Biochemist: The target is a STAS domain-containing protein from Planctomycetia, with this sequence: MSRIVVYLEQQAQRADVVFRLHKVTQKSLEELRTSLATNAPVIELDLFNSDYDFNAGLLRKVMATLGELSIDSRIYELPEGETIDTCTFLDKCQISTEVLANILNEADAEFDRQQGE

The starting design is a 64-residue minibinder: MNRPLTKKQKIAKRNFEMDLYAVQRMVRILETEPMSGKEYRDFFATALRNKQRATDRFLAVLAQ

The two are predicted to dock like this:
Amino acid sequence: MSRIVVYLEQQAQRADVVFRLHKVTQKSLEELRTSLATNAPVIELDLFNSDYDFNAGLLRKVMATLGELSIDSRIYELPEGETIDTCTFLDKCQISTEVLANILNEADAEFDRQQGE
Amino acid sequence: MNRPLTKKQKIAKRNFEMDLYAVQRMVRILETEPMSGKEYRDFFATALRNKQRATDRFLAVLAQ
């Protein structure tokens, strides 16, 4: 159960960033403003569950949006049972946007193999 | 099992395989990143626990 946590830099507290993330995530403008102001994650989800298709689509859209806006993100892939506050190896759990895309592509490929088997 | 997997079982199998790949990513980190002895033990114990939990979840779905 990979838990994905996405933070943005505080300089991302801009109306255009908040509006674009509102459109993509369907989180309220107030929730997003608060998350950015308090350095709370803009995304926090369990990736591999019954909602994988929704989760993967959301992550791809958010990452594409951040790329278009040239906004840096900090992304963690946490193992089950770990939180940002408790993990003693948190720096080892940080991943790039490329690594996240590879994880999503691998999951889609695995499902496709199951359909052909 | 001779029957095709249900949709719920196919999702659980995909999730199980991806949980195993996540454990493999952790093992690669153990092999390539500097760690203290305590950090190594904590990280390795977490990987083993995650593998066991993923297995238990999958078997629970198959038993339904």
């Amino acid at each position: 159960m990979s838990r994905i946590v996405v933070y943005l830099e505080q300089q991302a507290q801009r109306a255009d960033v908040v509006f674009r993330l509102h459109k993509v995530t369907q989180k309220s403008l107030e929730e997003l403003r608060t998350s950015l102001a308090t350095n709370a994650p803009v995304i926090e989800l369990d990736l591999f569950n019954s909602d994988y298709d929704f989760n993967a689509g959301l992550l791809r859209k958010v990452m594409a949006t951040l790329g278009e806006l040239s906004i840096d993100s900090r992304i963690y892939e946490l193992p089950e049972g770990e939180t940002i506050d408790t993990c003693t190896f948190l720096d080892k759990c940080q991943i790039s946007t490329e690594v996240l895309a590879n994880i999503l592509n691998e999951a889609d490929a695995e499902f496709d193999r199951q359909q052909g088997e | 099992m001779n029957r095709p997997l249900t949709k719920k079982q196919k999702i659980a199998k995909r999730n199980f395989e991806m949980d195993l790949y996540a454990v493999q990513r952790m093992v690669r980190i153990l092999e390539t990143e500097p760690m203290s002895g305590k950090e190594y033990r904590d990280f390795f114990a977490t990987a083993l626990r995650n593998k066991q939990r993923a297995t238990d979840r999958f078997l629970a779905v198959l038993a339904q």

What does the site look like?

Structural biologist: Every structure and outcome here is a prediction, with no measured affinity behind it. The binder's first helix lies against target F48, Y52 and a helical stretch from I103 to Q114. Its connecting loop meets target K92, and its second helix covers target P79, E80, E82 and F89.

Biochemist: Does R28E give better affinity than the starting design?

Structural biologist: No, far poorer predicted affinity. Binder R28, in the first helix, has no lasting target contact, yet glutamate there leaves no reliable binding pose. The contacts don't explain this, though added negative charge may suit an acidic site badly.

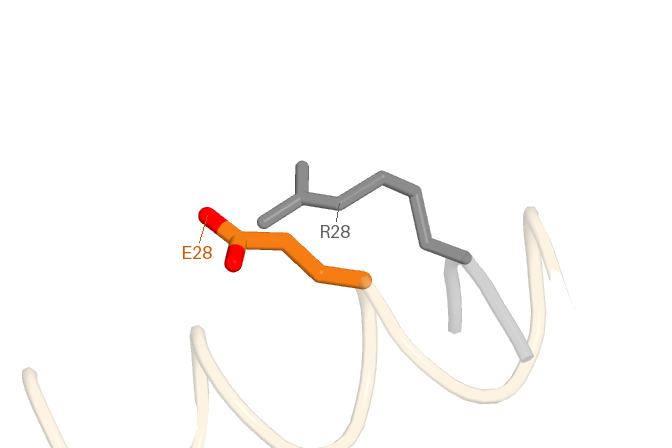
R28E, with the old side chain gray and the new one orange; target residues, blue in close-ups, are too distant to appear. These views use one predicted model apiece and draw its polar contacts as dashes; the text goes by what most predictions agree on, which may be fewer bonds.

Biochemist: Claim: A22L makes a better binder. Agree or disagree?

Structural biologist: Disagree; it is predicted to bind far worse. Binder A22, in the first helix, just grazes target S2 and E77, and with leucine the binder finds no convincing placement. The space probably accommodates only a small side chain.

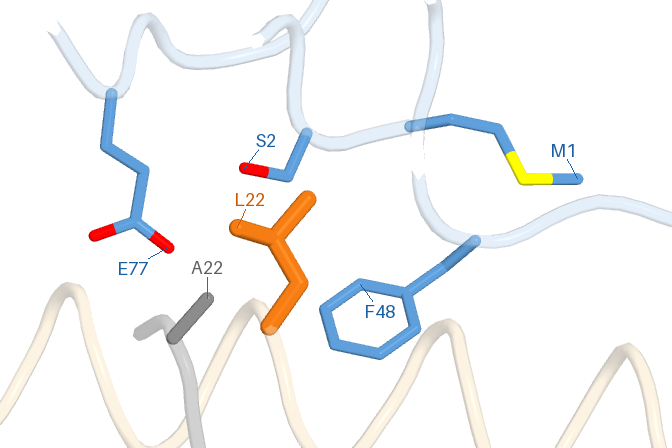
A22L with target M1, S2, F48 and E77.

Biochemist: How would you tag R57A: better, worse or tie?

Structural biologist: Worse, by a large predicted margin. Binder R57, in the second helix, forms a salt bridge with target E80. Alanine has neither the reach nor the charge, and the pose becomes uncertain, suggesting that this bridge is an anchor.

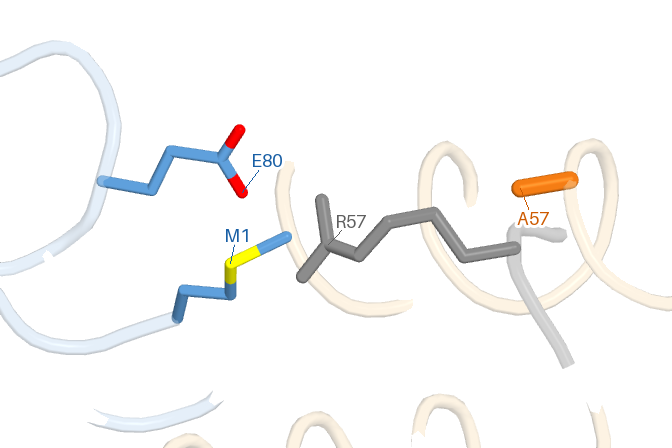
R57A with target M1 and E80.

Biochemist: True or false: M35L would favor binding.

Structural biologist: False; it is expected to disfavor binding. Methionine and leucine both rest against target K92 from the binder's loop, but distant contacts rearrange, and binder K13 loses its salt bridge to target E117. Perhaps the branched side chain seats the binder differently.

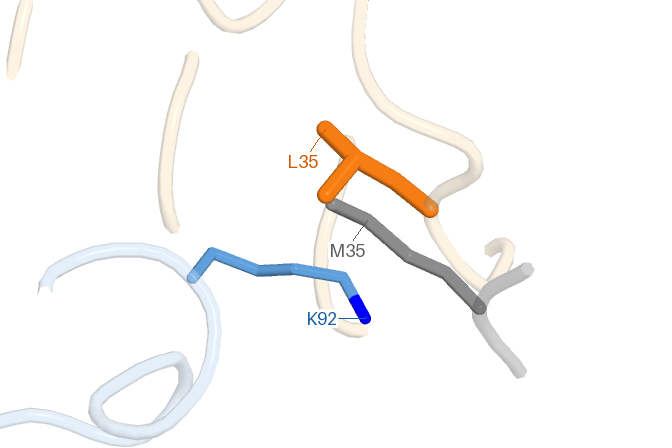
M35L with target K92.

Biochemist: Does I11F enhance binding?

Structural biologist: No, it reduces modelled binding. Binder I11, early in the first helix, only brushes target N49. Phenylalanine reaches target S50, but binder K13, N15 and M18 lose contact with target Q114, F48 and E106, respectively. The ring seems to gain its contact at the helix's expense.

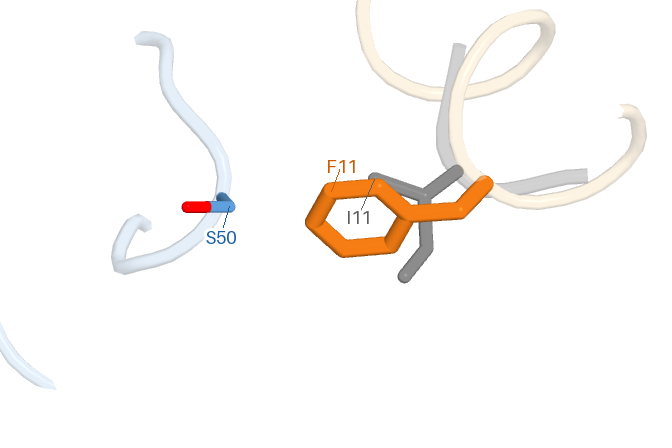
I11F with target S50, the old binder overlaid on the new pose.

Biochemist: Is R25L predicted to be the better binder?

Structural biologist: No, predicted far worse. From the first helix, binder R25 pairs with target E77 and leans on target I103. Leucine offers a hydrocarbon surface but no charge, and no dependable pose emerges, so the salt bridge probably matters.

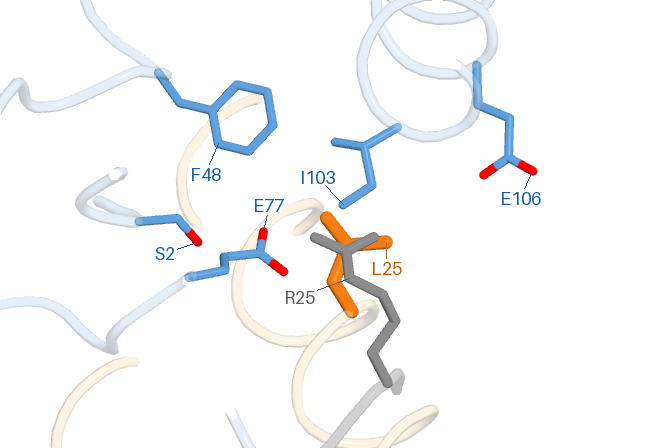
R25L with target S2, F48, E77, I103 and E106.

Biochemist: The starting design is still the current lead. Does E17K give better affinity?

Structural biologist: Yes, better predicted affinity, and it becomes the current lead. Binder E17, in the first helix, holds a negative charge beside target E110. Lysine keeps that contact and presumably relieves the repulsion, although no salt bridge appears. Binder I11 also gains contact with target F111, and binder M18 with target I103.

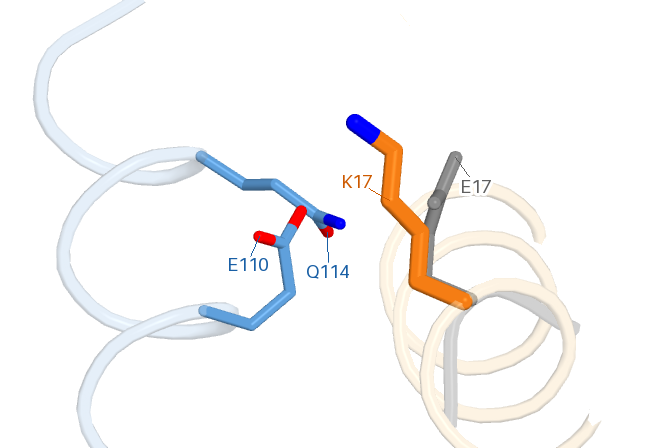
E17K with target E110 and Q114.

Biochemist: Claim: adding N15H improves on the current lead. Do you agree?

Structural biologist: I disagree; computed binding is worse. Binder N15, in the first helix, sits against target F48, whereas histidine only skims target F48 and N49. Neighboring contacts go too, including binder R14 with target Y52. The larger ring may fit poorly here.

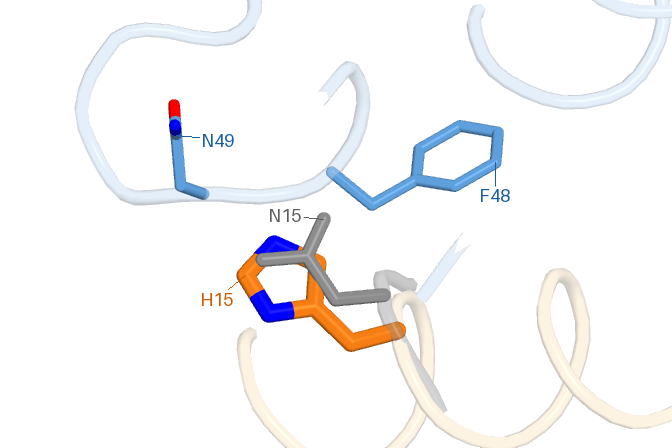
N15H with target F48 and N49.

Biochemist: Better, worse or tie for N50F?

Structural biologist: Worse, in the prediction. Binder N50, in the second helix, touches target P79 and E80 and hydrogen-bonds to the latter's backbone. Phenylalanine contacts target M1 and P79 but cannot make that bond. New polar contacts from binder E33 and R53 apparently fail to compensate.

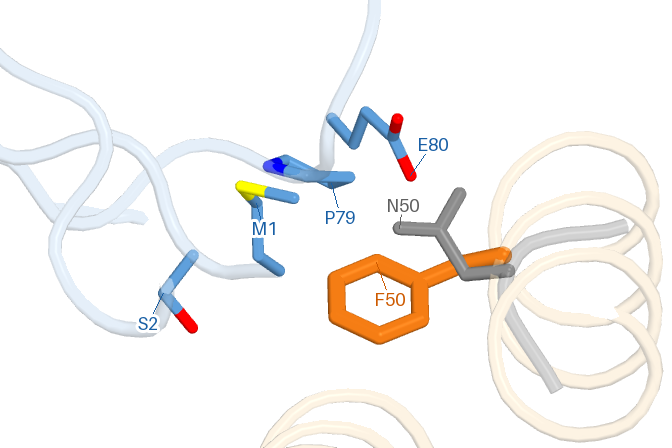
N50F with target M1, S2, P79 and E80.

Biochemist: True or false: K10W would favor binding relative to the current lead.

Structural biologist: False; it is predicted to disfavor binding strongly. Binder K10, in the first helix, lies against target Q114, while tryptophan finds no stable partner. The pose shifts, separating binder K13 from target Q114 and E117, and binder I11 from target F111. Either added bulk or lost charge could be responsible.

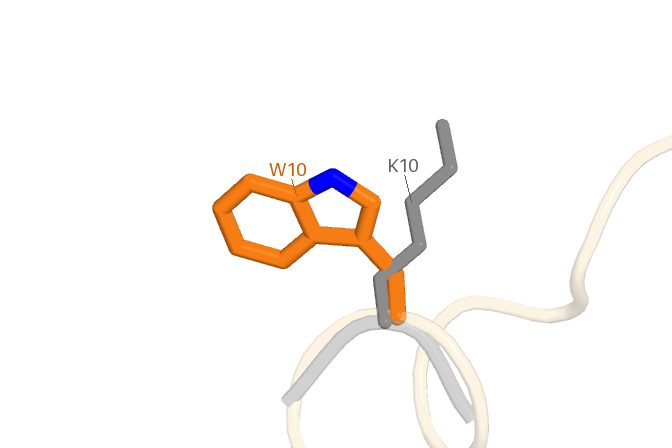
K10W, the old binder overlaid on the new pose, with no target residue near enough to draw.

Biochemist: Does F43M enhance binding?

Structural biologist: Yes, it enhances predicted binding and joins E17K in the current lead. Binder F43, in the second helix, rests on target F89. Methionine keeps that contact and also reaches target K92, which now forms a salt bridge with binder E33. Binder D19 loses a hydrogen bond to the backbone of target M1, but on balance a flexible chain seems to fit better than a rigid ring.

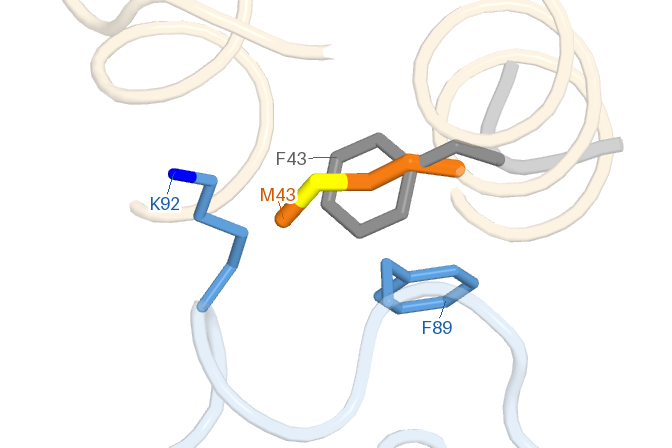
F43M with target F89 and K92.

Biochemist: Is T46V predicted to be the better binder?

Structural biologist: No, predicted comparable, so threonine stays. Binder T46, in the second helix, nestles against target P79, E82 and F89 and hydrogen-bonds to that glutamate. Similarly shaped valine keeps the packing without the bond, suggesting that shape matters more than the hydroxyl.

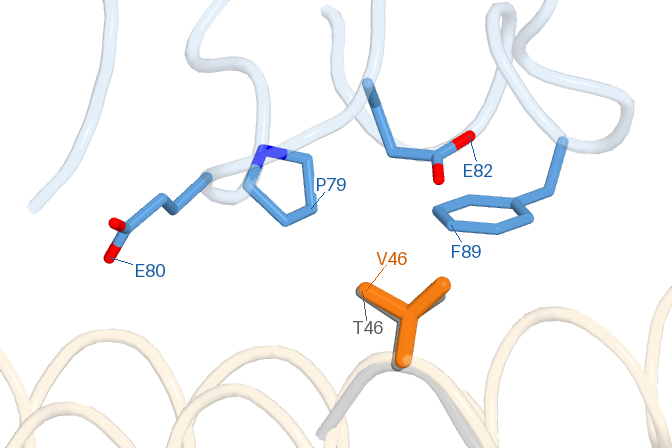
T46V with target P79, E80, E82 and F89.

Biochemist: The next step is N15T/D19N. Does it give better affinity?

Structural biologist: No, poorer computed affinity. In the binder's first helix, threonine preserves the contact with target F48, and position 19 stays at the fringe of target M1, S2 and F48. Farther off, binder T46 loses its packing against target E82 while other contacts form. Nothing clearly explains the decline, and neither mutation can be blamed alone.

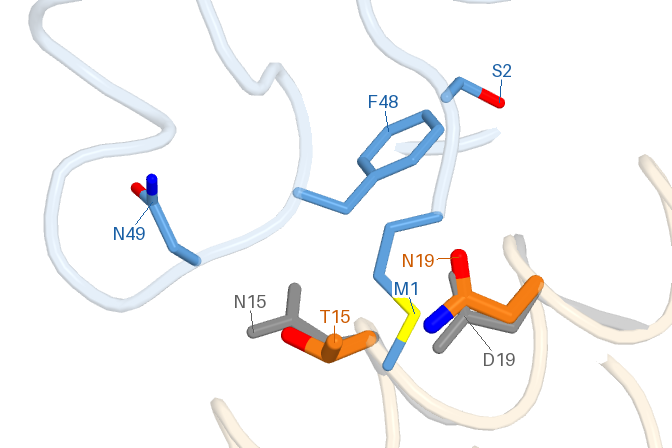
N15T/D19N with target M1, S2, F48 and N49.

Biochemist: Claim: K13T/E39L beats the current lead. Agree or disagree?

Structural biologist: Disagree; it is predicted to bind worse. Threonine in the first helix still touches target Q114 but gives up the salt bridge to target E117. Leucine in the second still touches target F89 and removes a negative charge near target D91. Binder P34 and M35 also let go of target K92. These losses may outweigh any relief of repulsion, but the mutations' effects can't be separated.

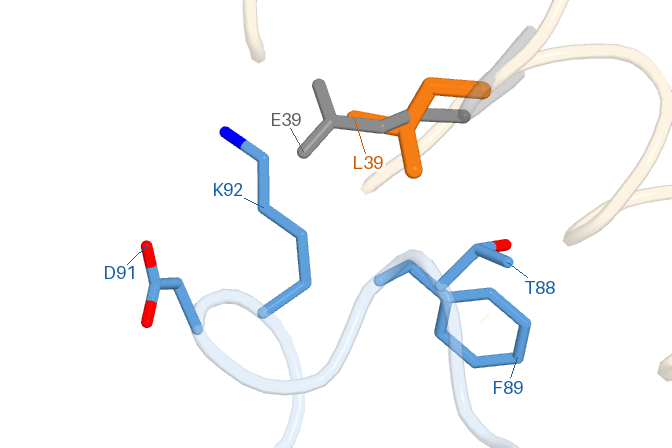
E39L with target T88, F89, D91 and K92.

Biochemist: Which tag does M35E get: better, worse or tie?

Structural biologist: Worse, and the predicted drop is large. Binder M35 lies along target K92, but glutamate holds no contact despite its complementary charge, and binder P34 loses its backbone hydrogen bond to that lysine. Together with M35L, this suggests the loop needs a long, unbranched, nonpolar side chain here.

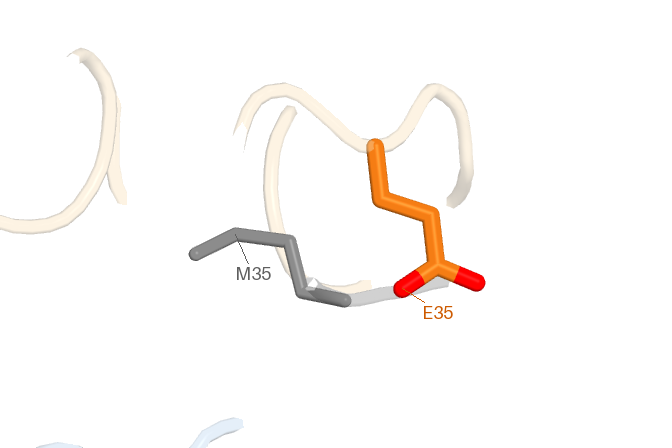
M35E, the old binder overlaid on the new pose, with no target residue near enough to draw.

Biochemist: True or false: P34N would favor binding.

Structural biologist: False; modelled binding weakens. The binder loop's backbone hydrogen bond to target K92 survives, but binder M43 loses that lysine, and binder K13 its bridge to target E117. Proline's rigidity may help hold both helices in position.

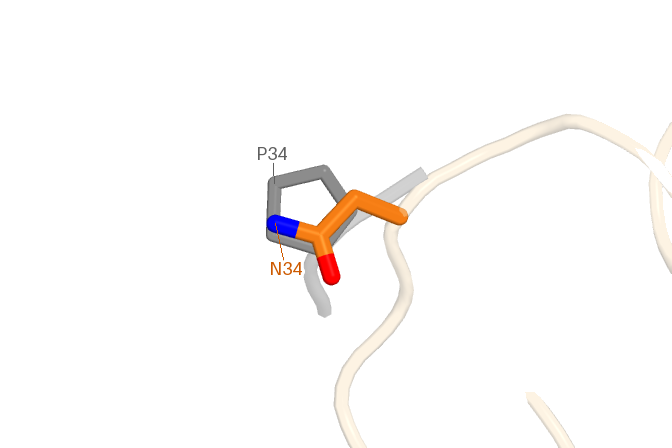
P34N, with no target residue near enough to draw.

Biochemist: Does R49L/R53L enhance binding?

Structural biologist: Yes, it enhances predicted binding, and both second-helix mutations enter the current lead. Binder R49 hardly reaches target E82, and its replacement has no steady partner. Position 53 trades a salt bridge with target E80 for packing against it. Binder N50 gains contact with target P79, while binder T46 loses packing against target E82. Leucine favors helices, and binder R57 may already satisfy the charge on target E80, but the credit belongs to the pair.

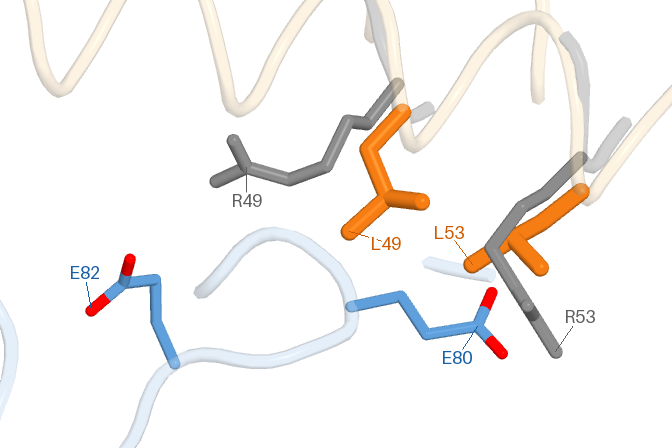
R49L/R53L with target E80 and E82.

Biochemist: Is K38L predicted to be the better binder?

Structural biologist: No, predicted comparable, so lysine stays. Either side chain at this second-helix position merely grazes target T88, which probably explains the indifference.

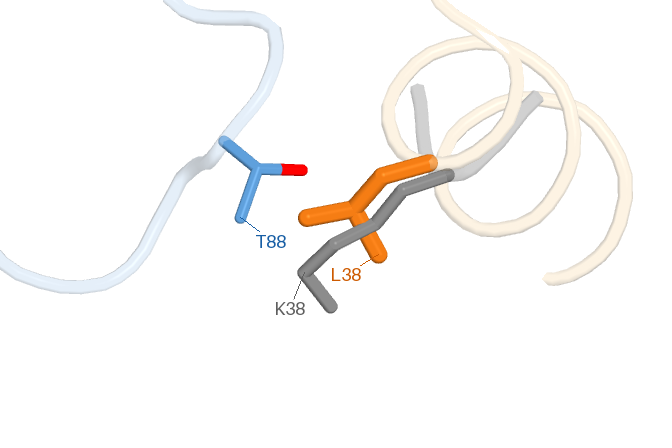
K38L with target T88.

Biochemist: Does R57H give better affinity than the current lead?

Structural biologist: No, poorer predicted affinity. Binder R57 touches target M1 and bridges to target E80, while histidine, shorter and mostly neutral, scarcely reaches the glutamate. As with alanine, the likely lesson is that this position needs length and positive charge.

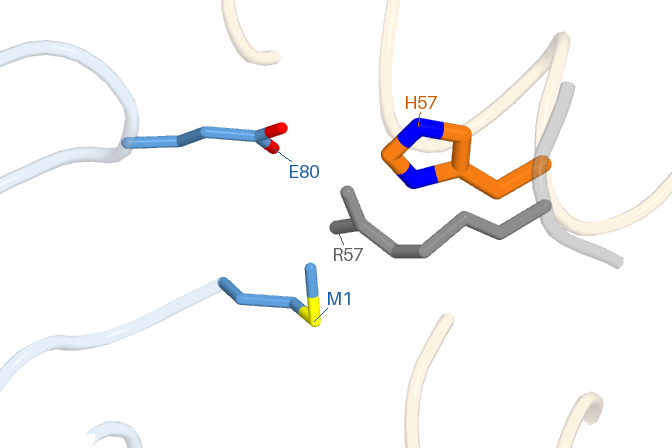
R57H with target M1 and E80.

Biochemist: Which design comes out best overall?

Structural biologist: The one carrying E17K/F43M/R49L/R53L. It is predicted to bind far better than the start, with a confidently modelled interface: MNRPLTKKQKIAKRNFKMDLYAVQRMVRILETEPMSGKEYRDMFATALLNKQLATDRFLAVLAQ

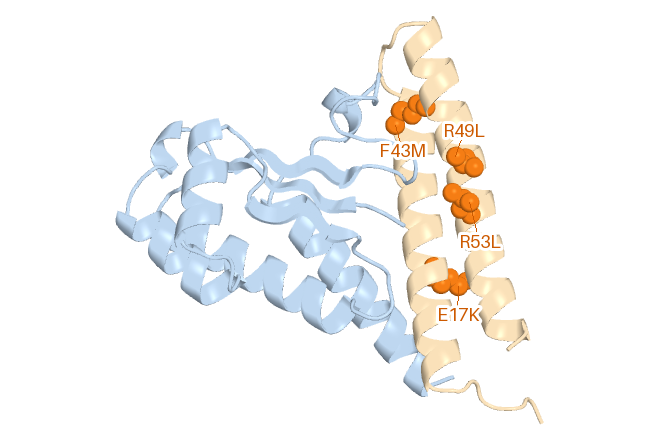
The final complex, with the target pale blue, the binder pale orange and the side chains of E17K/F43M/R49L/R53L as orange spheres.

Biochemist: So what does this target want from a binder?

Structural biologist: The predictions favor long, positive side chains facing its glutamates: binder R25 at target E77, binder R57 at target E80, binder K17 beside target E110, and probably binder K13 at target E117. Not every arginine is needed, since leucines at binder positions 49 and 53 are favored together.

Around target F89 and K92, they favor flexible methionines at binder positions 35 and 43, with proline at 34. Compact residues suit the contacts between: on the binder, asparagine at 15 against target F48, asparagine at 50 for the backbone of target E80, and threonine or valine at 46.

They argue against glutamate at binder positions 17, 28 and 35, extra bulk at 22, and the aromatic rings tried at 10, 11, 15 and 50. Above all, they favor keeping the arginines at binder positions 25 and 57, where a nonpolar replacement leaves no reliable pose.